# Fitting a minibinder to a helical face of a glycogen debranching enzyme domain

A surface rich in alanine, serine and glycine gives a binder few large side chains to grip. This site, on a bacterial glycogen debranching enzyme C-terminal domain-containing protein, mixes such small residues with leucines, aromatic rings and an occasional arginine. The problem is to cover its nonpolar surface without leaving polar groups buried and unpaired.

Target sequence: MTLGLVQDLKTAAGILNACRELLVPGAIRSLADRTLERPLSVVYQGRLLNDPHHPYQGRYEGDEDTRRKPAYHNGTGWTWLFPSFCEAYVMVYPETGKAAAAAWLSSAMLLLNGGCVGHMPEIVDGDFPHAQRGCDAQAWGISEWIRVRVKLNEG

Starting minibinder, 66 residues: SHRFKMNFDEAKKDFEEAKKLKSEPTKFAFSFMHKYFKEALEFFPEDSEEYKELKKLADEIDKYLN

Computed backbone of the complex, before any changes:
């Protein structure tokens, strides 16, 4: 039994499948970069801000209300979900997954600490080169990294 | 740079442990490691010890994958 978001094998396998398209270095994107059949409109003060059939916005930059907020929910990668992906991987591959997931967490930590010395970013751009954003200390996000790392090391 | 050494040593240890695995899911896992190390190189000058150590490990992983 895993803690947090991963509770059973069916859920873990579903997480892995959903994340395959969304995975970027050290994070899980909030939306895939593809055309949608069902539109996803982003509206601010009555103005349509996006192409509803391609709502993906992979760069967290520009005006807070018209650029960054849409990107946060529709394309940027969230670093605090990466430990949950690693947990799901171990649940699907219990014989080999712990060593691999540990290697992922340590290499991702190296990457994310490179851009945010002493801290970790909350998000990265969904687009290459995946610029790291929000280098503030976020206790809840950092605690997920620690929880999963400890869990993988114990056993 | 001190935190880099801690993170790098941990990643290298984890890679060496994971190399003992012989299943296809671990090949998928190591492609992520390789990508992460390649991306991390951009944070260091090419003549730094950090860059050299990281590139050596990234090249080792690439050989494992190919």

All structures and outcomes here are predicted by a model, and none comes from an experiment. Each step alters the parent sequence, meaning the best design so far, and is compared with it.

## Helix 1 and helix 2 along the target's central helix

Step 1, F4L, is predicted to impair binding. Binder Phe4 lies against target Leu110, and the leucine variant has no reliably modelled position. Leucine keeps the hydrophobic character, so the ring's size or flatness may matter.

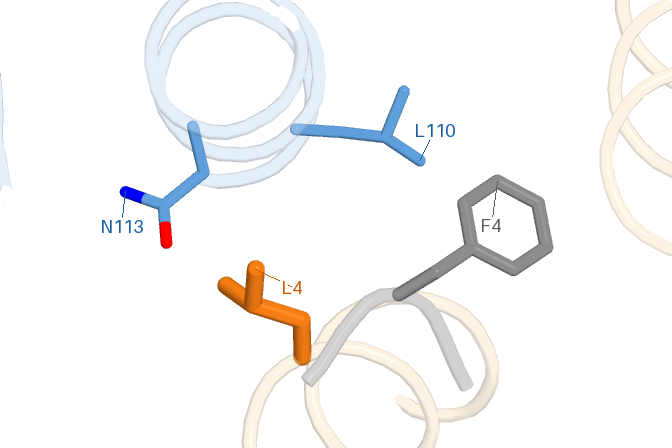
F4L laid onto the parent's pose near target Leu110 and Asn113, with the old side chain gray, the new one orange and target residues blue. The close-ups each come from a single predicted structure, whose polar contacts are dashed; some don't hold up in repeat predictions, and the text doesn't count them.

Step 2, Y36F/F37H, scores below the parent sequence. Binder Tyr36 meets target Pro25, Phe82, Ser107, Ala108 and Leu111, while binder Phe37 covers target Ser107. The pair removes a hydroxyl and adds a polar ring, but the resulting placement is uncertain and neither substitution can be blamed alone.

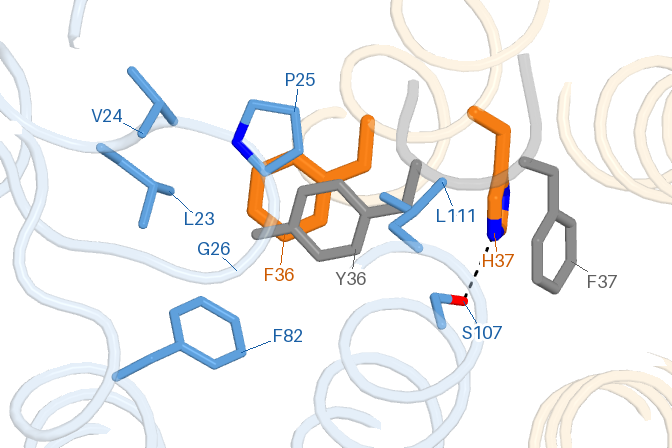
Y36F/F37H with target Pro25, Phe82, Ser107 and Leu111.

Step 3, Y36L, ranks worse. A shorter, branched side chain may fail to span the target loop and helices that tyrosine bridges, although there is no dependable structure to confirm this.

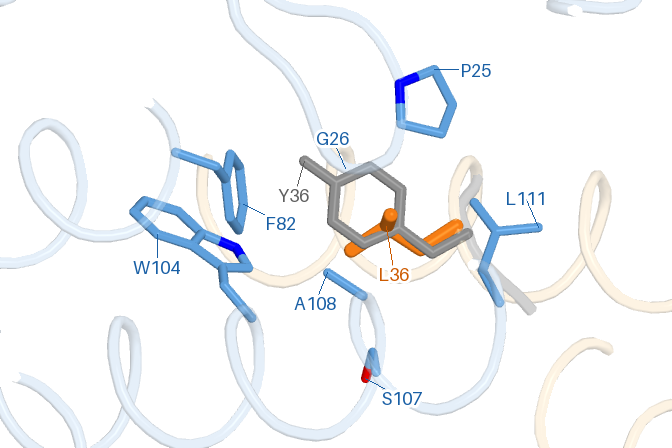
Y36L with target Pro25, Phe82, Trp104 and Leu111.

In step 4, E10K/D14F, the modelled interaction gets weaker. Binder Glu10 forms a salt bridge with target Arg149, and binder Asp14 hydrogen-bonds to target Ser106. The new contacts are unresolved. Either a positive charge beside arginine or a bulky ring replacing a hydrogen-bond partner could be responsible.

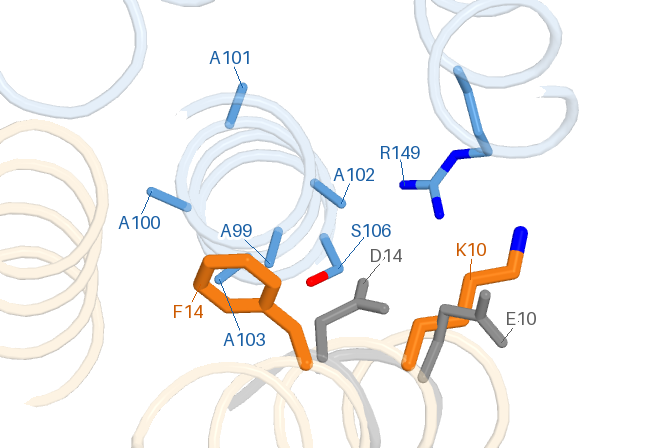
E10K/D14F laid onto the parent's pose near target Ala102, Ala103, Ser106 and Arg149.

Step 5, R3M, is predicted to bind worse. Binder Arg3 rests beside target Gly118, and methionine cannot be placed with confidence. Arginine's polar tip may suit the backbone of this glycine-rich loop better.

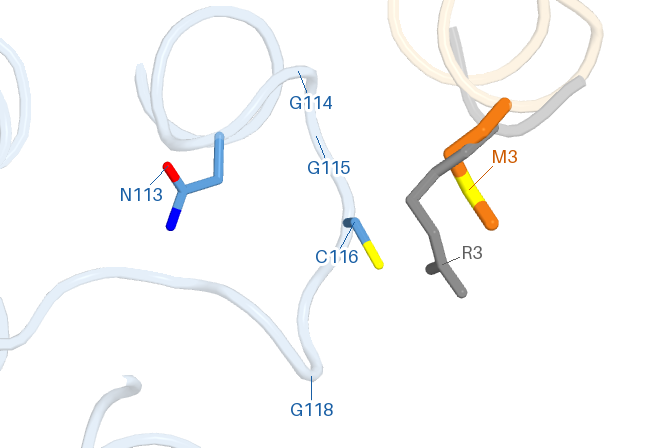
R3M beside target Asn113, Gly114, Gly115, Cys116 and Gly118.

Step 6, S23Q/E39M, ranks worse. Binder Ser23 only grazes target Thr96, whereas binder Glu39 meets target Pro25 and Phe128. The variant's geometry is uncertain, and the two effects cannot be separated.

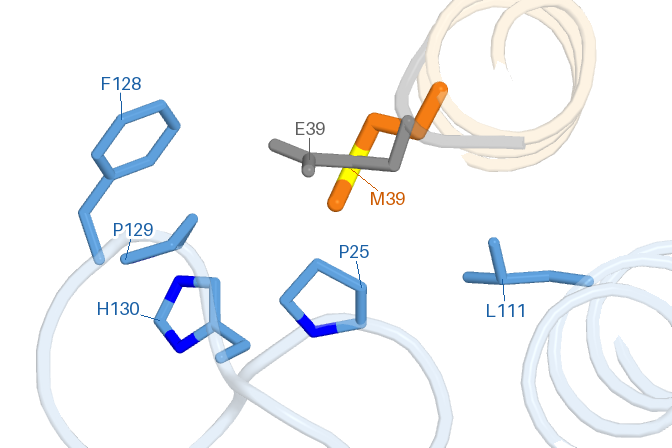
E39M with target Pro25, Leu111, Phe128 and His130.

Step 7, F37M, scores below the parent sequence, which is still the starting design. A flexible chain replaces the ring over target Ser107, and no clear arrangement emerges. A rigid, flat surface may cover this small residue better.

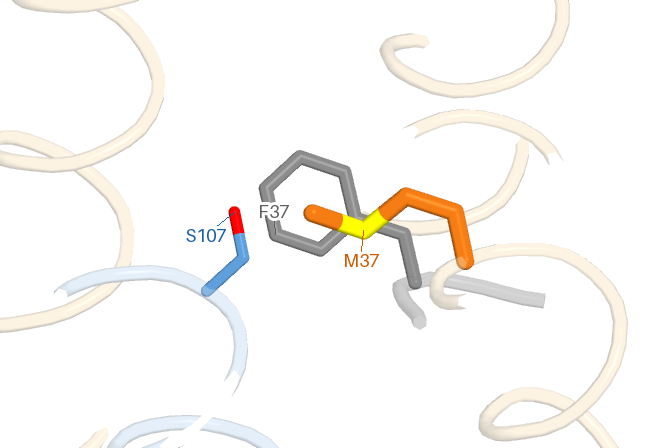
F37M beside target Ser107.

## The alanine patch and the surroundings of target Trp104

Step 8, A18V, is predicted to improve binding and is carried forward. Both side chains touch target Ala99, and valine's extra methyl groups plausibly give a closer fit. Elsewhere, the backbone of binder Glu24 gains a hydrogen bond to target Thr96, binder Tyr36 gains one to the backbone of target Gly26, and binder Met33 leaves target Ser107. The benefit may therefore involve a wider adjustment.

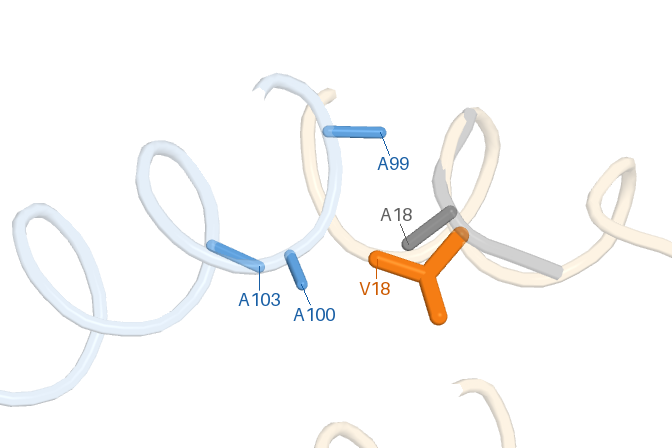
A18V with target Ala99, Ala100 and Ala103.

Step 9, Y36W, ranks far worse than the new parent sequence. Tryptophan lacks the hydroxyl that can bond to target Gly26 and may crowd target Pro25 and Phe82. Both explanations are inferences, since the model finds no convincing fit.

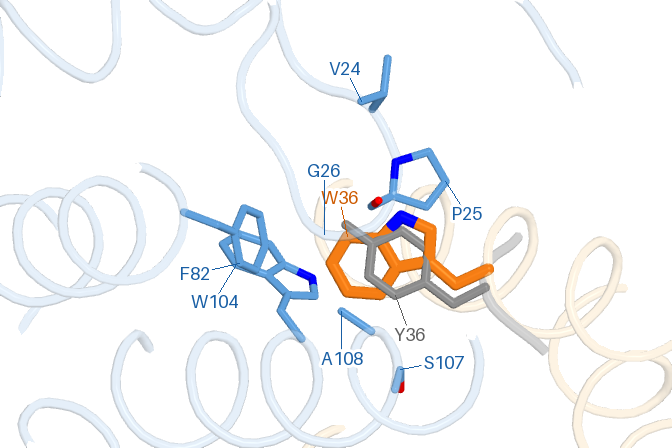
Y36W with target Pro25, Gly26, Phe82 and Trp104.

Step 10, A29K, is predicted to impair binding severely. Binder Ala29 sits against target Ala100 and Trp104. Lysine's position is unresolved, but a long, charged chain probably cannot fit this nonpolar spot.

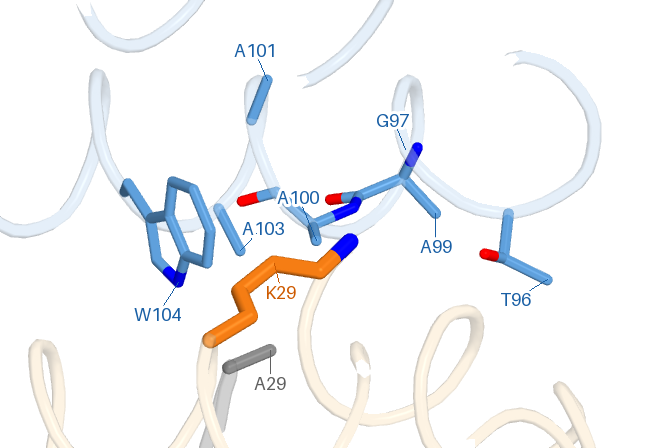
A29K laid onto the parent's pose near target Ala100, Ala103 and Trp104.

Step 11, E10D/A11S, scores far below the parent sequence. Both original residues touch target Ser106, and the glutamate also pairs with target Arg149. Aspartate keeps the charge but shortens the reach, while serine adds a hydroxyl at a close contact. Either could be costly, and the variant gives no trustworthy structure to distinguish them.

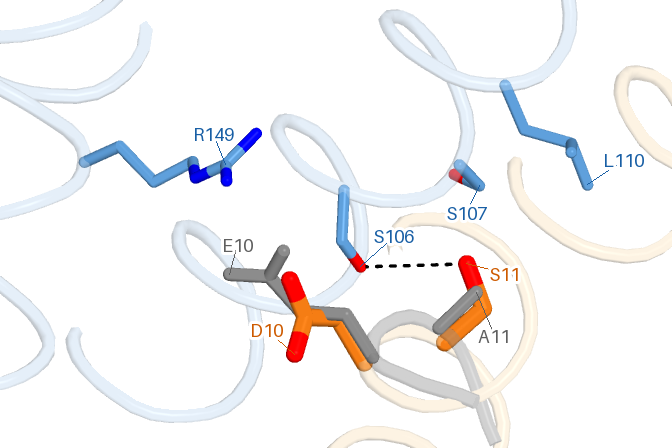
E10D/A11S with target Ser106, Ser107, Leu110 and Arg149.

With step 12, K35M, the modelled interaction gets weaker. Methionine keeps lysine's contact with target Pro25. Binder Tyr36 gains a contact with target Trp104, while binder Glu24 loses its backbone bond to target Thr96. These shifts do not clearly explain the result.

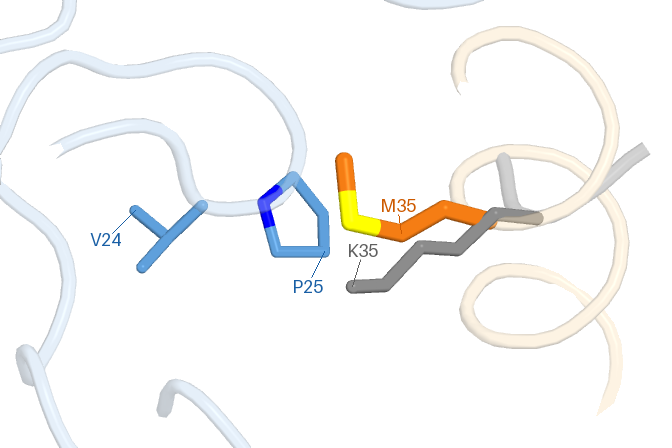
K35M beside target Val24 and Pro25.

Step 13, F30L/F32H, ranks better, and both substitutions join the parent sequence. Binder position 30 has no consistent target contact before or after. Binder His32 keeps phenylalanine's contacts with target Leu23 and Trp104 but not Phe85. Binder Ser23, Pro25 and Met33 gain contacts with target Thr96, Tyr93 and Ser107, respectively, while binder Phe4, Leu21 and Glu24 lose interactions. A smaller ring at 32 or altered internal packing at 30 could reseat the helix, so neither takes sole credit.

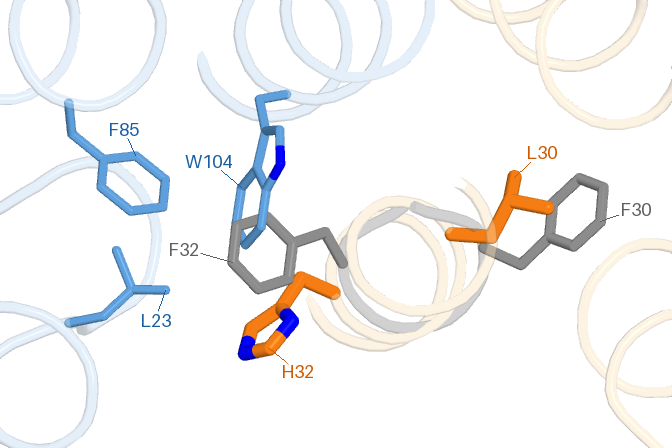
F30L/F32H with target Leu23, Phe85 and Trp104.

## The binder's connecting loop and its flanking helices

Step 14, P25V, is predicted to bind worse. Valine retains the binder proline's contacts with target Tyr89 and Tyr93 and adds Thr96. However, binder Ser23 leaves target Thr96, and binder Phe37 leaves target Leu110. Proline's constrained backbone may be worth more than the extra local contact.

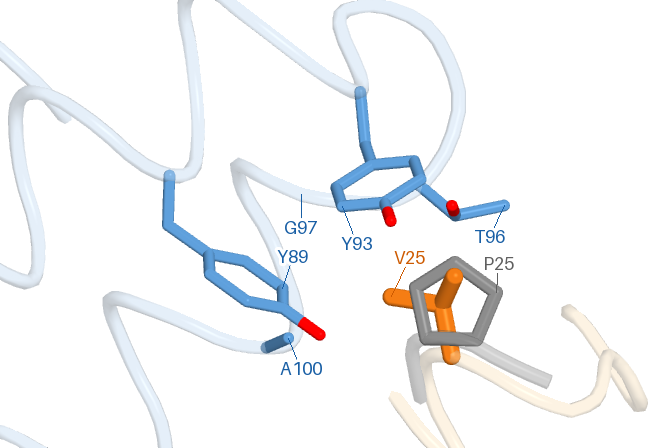
Binder P25V with target Tyr89, Tyr93 and Thr96.

Step 15, E10A/F43G, ranks worse. Alanine loses the salt bridge to target Arg149, and glycine gives up the ring's cover of target Gly114 and Gly115. Binder Arg3 and Asn7 also lose hydrogen bonds to target Gly118 and Asn113, although binder Phe4 and Glu39 gain contacts. Either substitution could explain the decline, and glycine may also destabilize the helix.

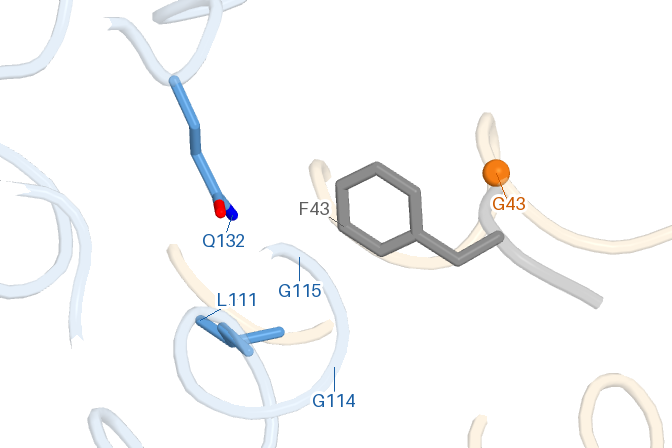
F43G with target Leu111, Gly114, Gly115 and Gln132.

Step 16, V18A, scores about the same as the parent sequence, so valine stays. Alanine only brushes target Ala99, and binder Arg3 and Asn7 again lose their hydrogen bonds. New interactions may compensate: binder Glu24 forms a salt bridge with target Arg20, and binder Thr26 and Phe4 reach target Ala99 and Leu110. Valine's earlier advantage thus seems to depend on the surrounding sequence.

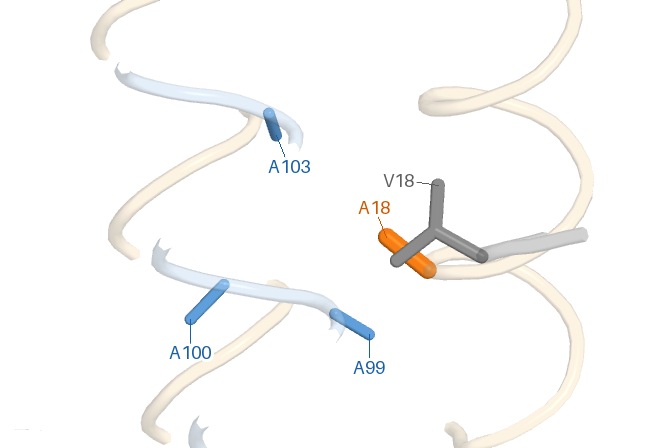
V18A with target Ala99, Ala100 and Ala103.

Step 17, Y36I, is predicted to improve binding and is kept. Isoleucine retains contacts with target Pro25, Ser107, Ala108 and Leu111 but gives up Trp104. Binder Phe4, Leu21 and Phe28 gain contacts with target Leu110, Ala99 and Leu23, respectively, while binder Arg3 loses a hydrogen bond and Ser23 a contact. Smaller size alone is a poor explanation, because leucine ranks worse in step 3. Isoleucine's different branching or the changed background, including nearby binder His32, may account for the difference.

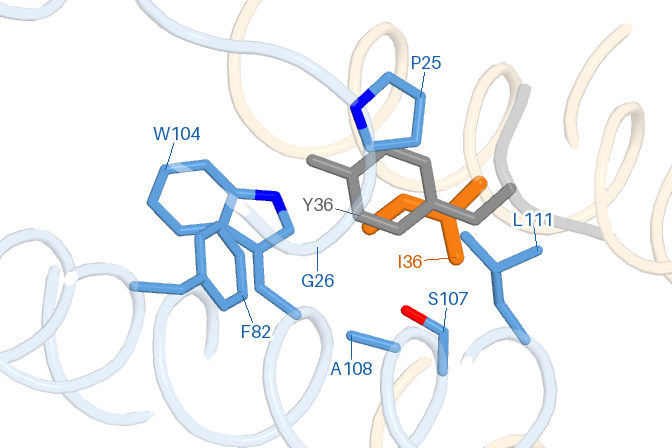
Y36I with target Pro25, Trp104, Ser107, Ala108 and Leu111.

## The whole interface

The best design carries A18V/F30L/F32H/Y36I. It ranks far better than the start, and its interface is predicted with confidence.

Final sequence: SHRFKMNFDEAKKDFEEVKKLKSEPTKFALSHMHKIFKEALEFFPEDSEEYKELKKLADEIDKYLN

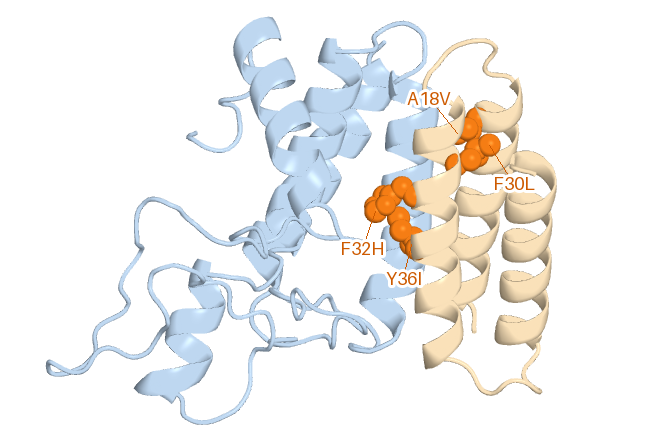
The final complex, with the target pale blue, the binder pale orange and side chains that differ from the start as orange spheres.

On binder helix 1, the predictions favor Arg3 beside target Gly118 and Phe4 against target Leu110. They also favor keeping binder Glu10, Ala11 and Asp14 near target Ser106, with both acids paired to target Arg149 in the final model, though these positions are tested only in double substitutions. Binder position 18 accepts valine or, in a later background, alanine.

In the binder's loop and helix 2, they favor proline at 25 against the target's tyrosines, a small alanine at 29 beside target Trp104, and phenylalanine at 37 over target Ser107. Lysine is preferred to methionine at 35. Binder Ile36 is favored in the company of Leu30 and His32. Binder Phe28, Met33, Glu39 and Phe43 also line the modelled interface, but none is tested alone.

The predictions argue most strongly against lysine at binder position 29, tryptophan at 36 and the seemingly conservative E10D/A11S pair. They also discourage trading the rings at 4 and 37 for leucine and methionine, respectively, which suggests that this surface needs a match in shape as well as hydrophobicity.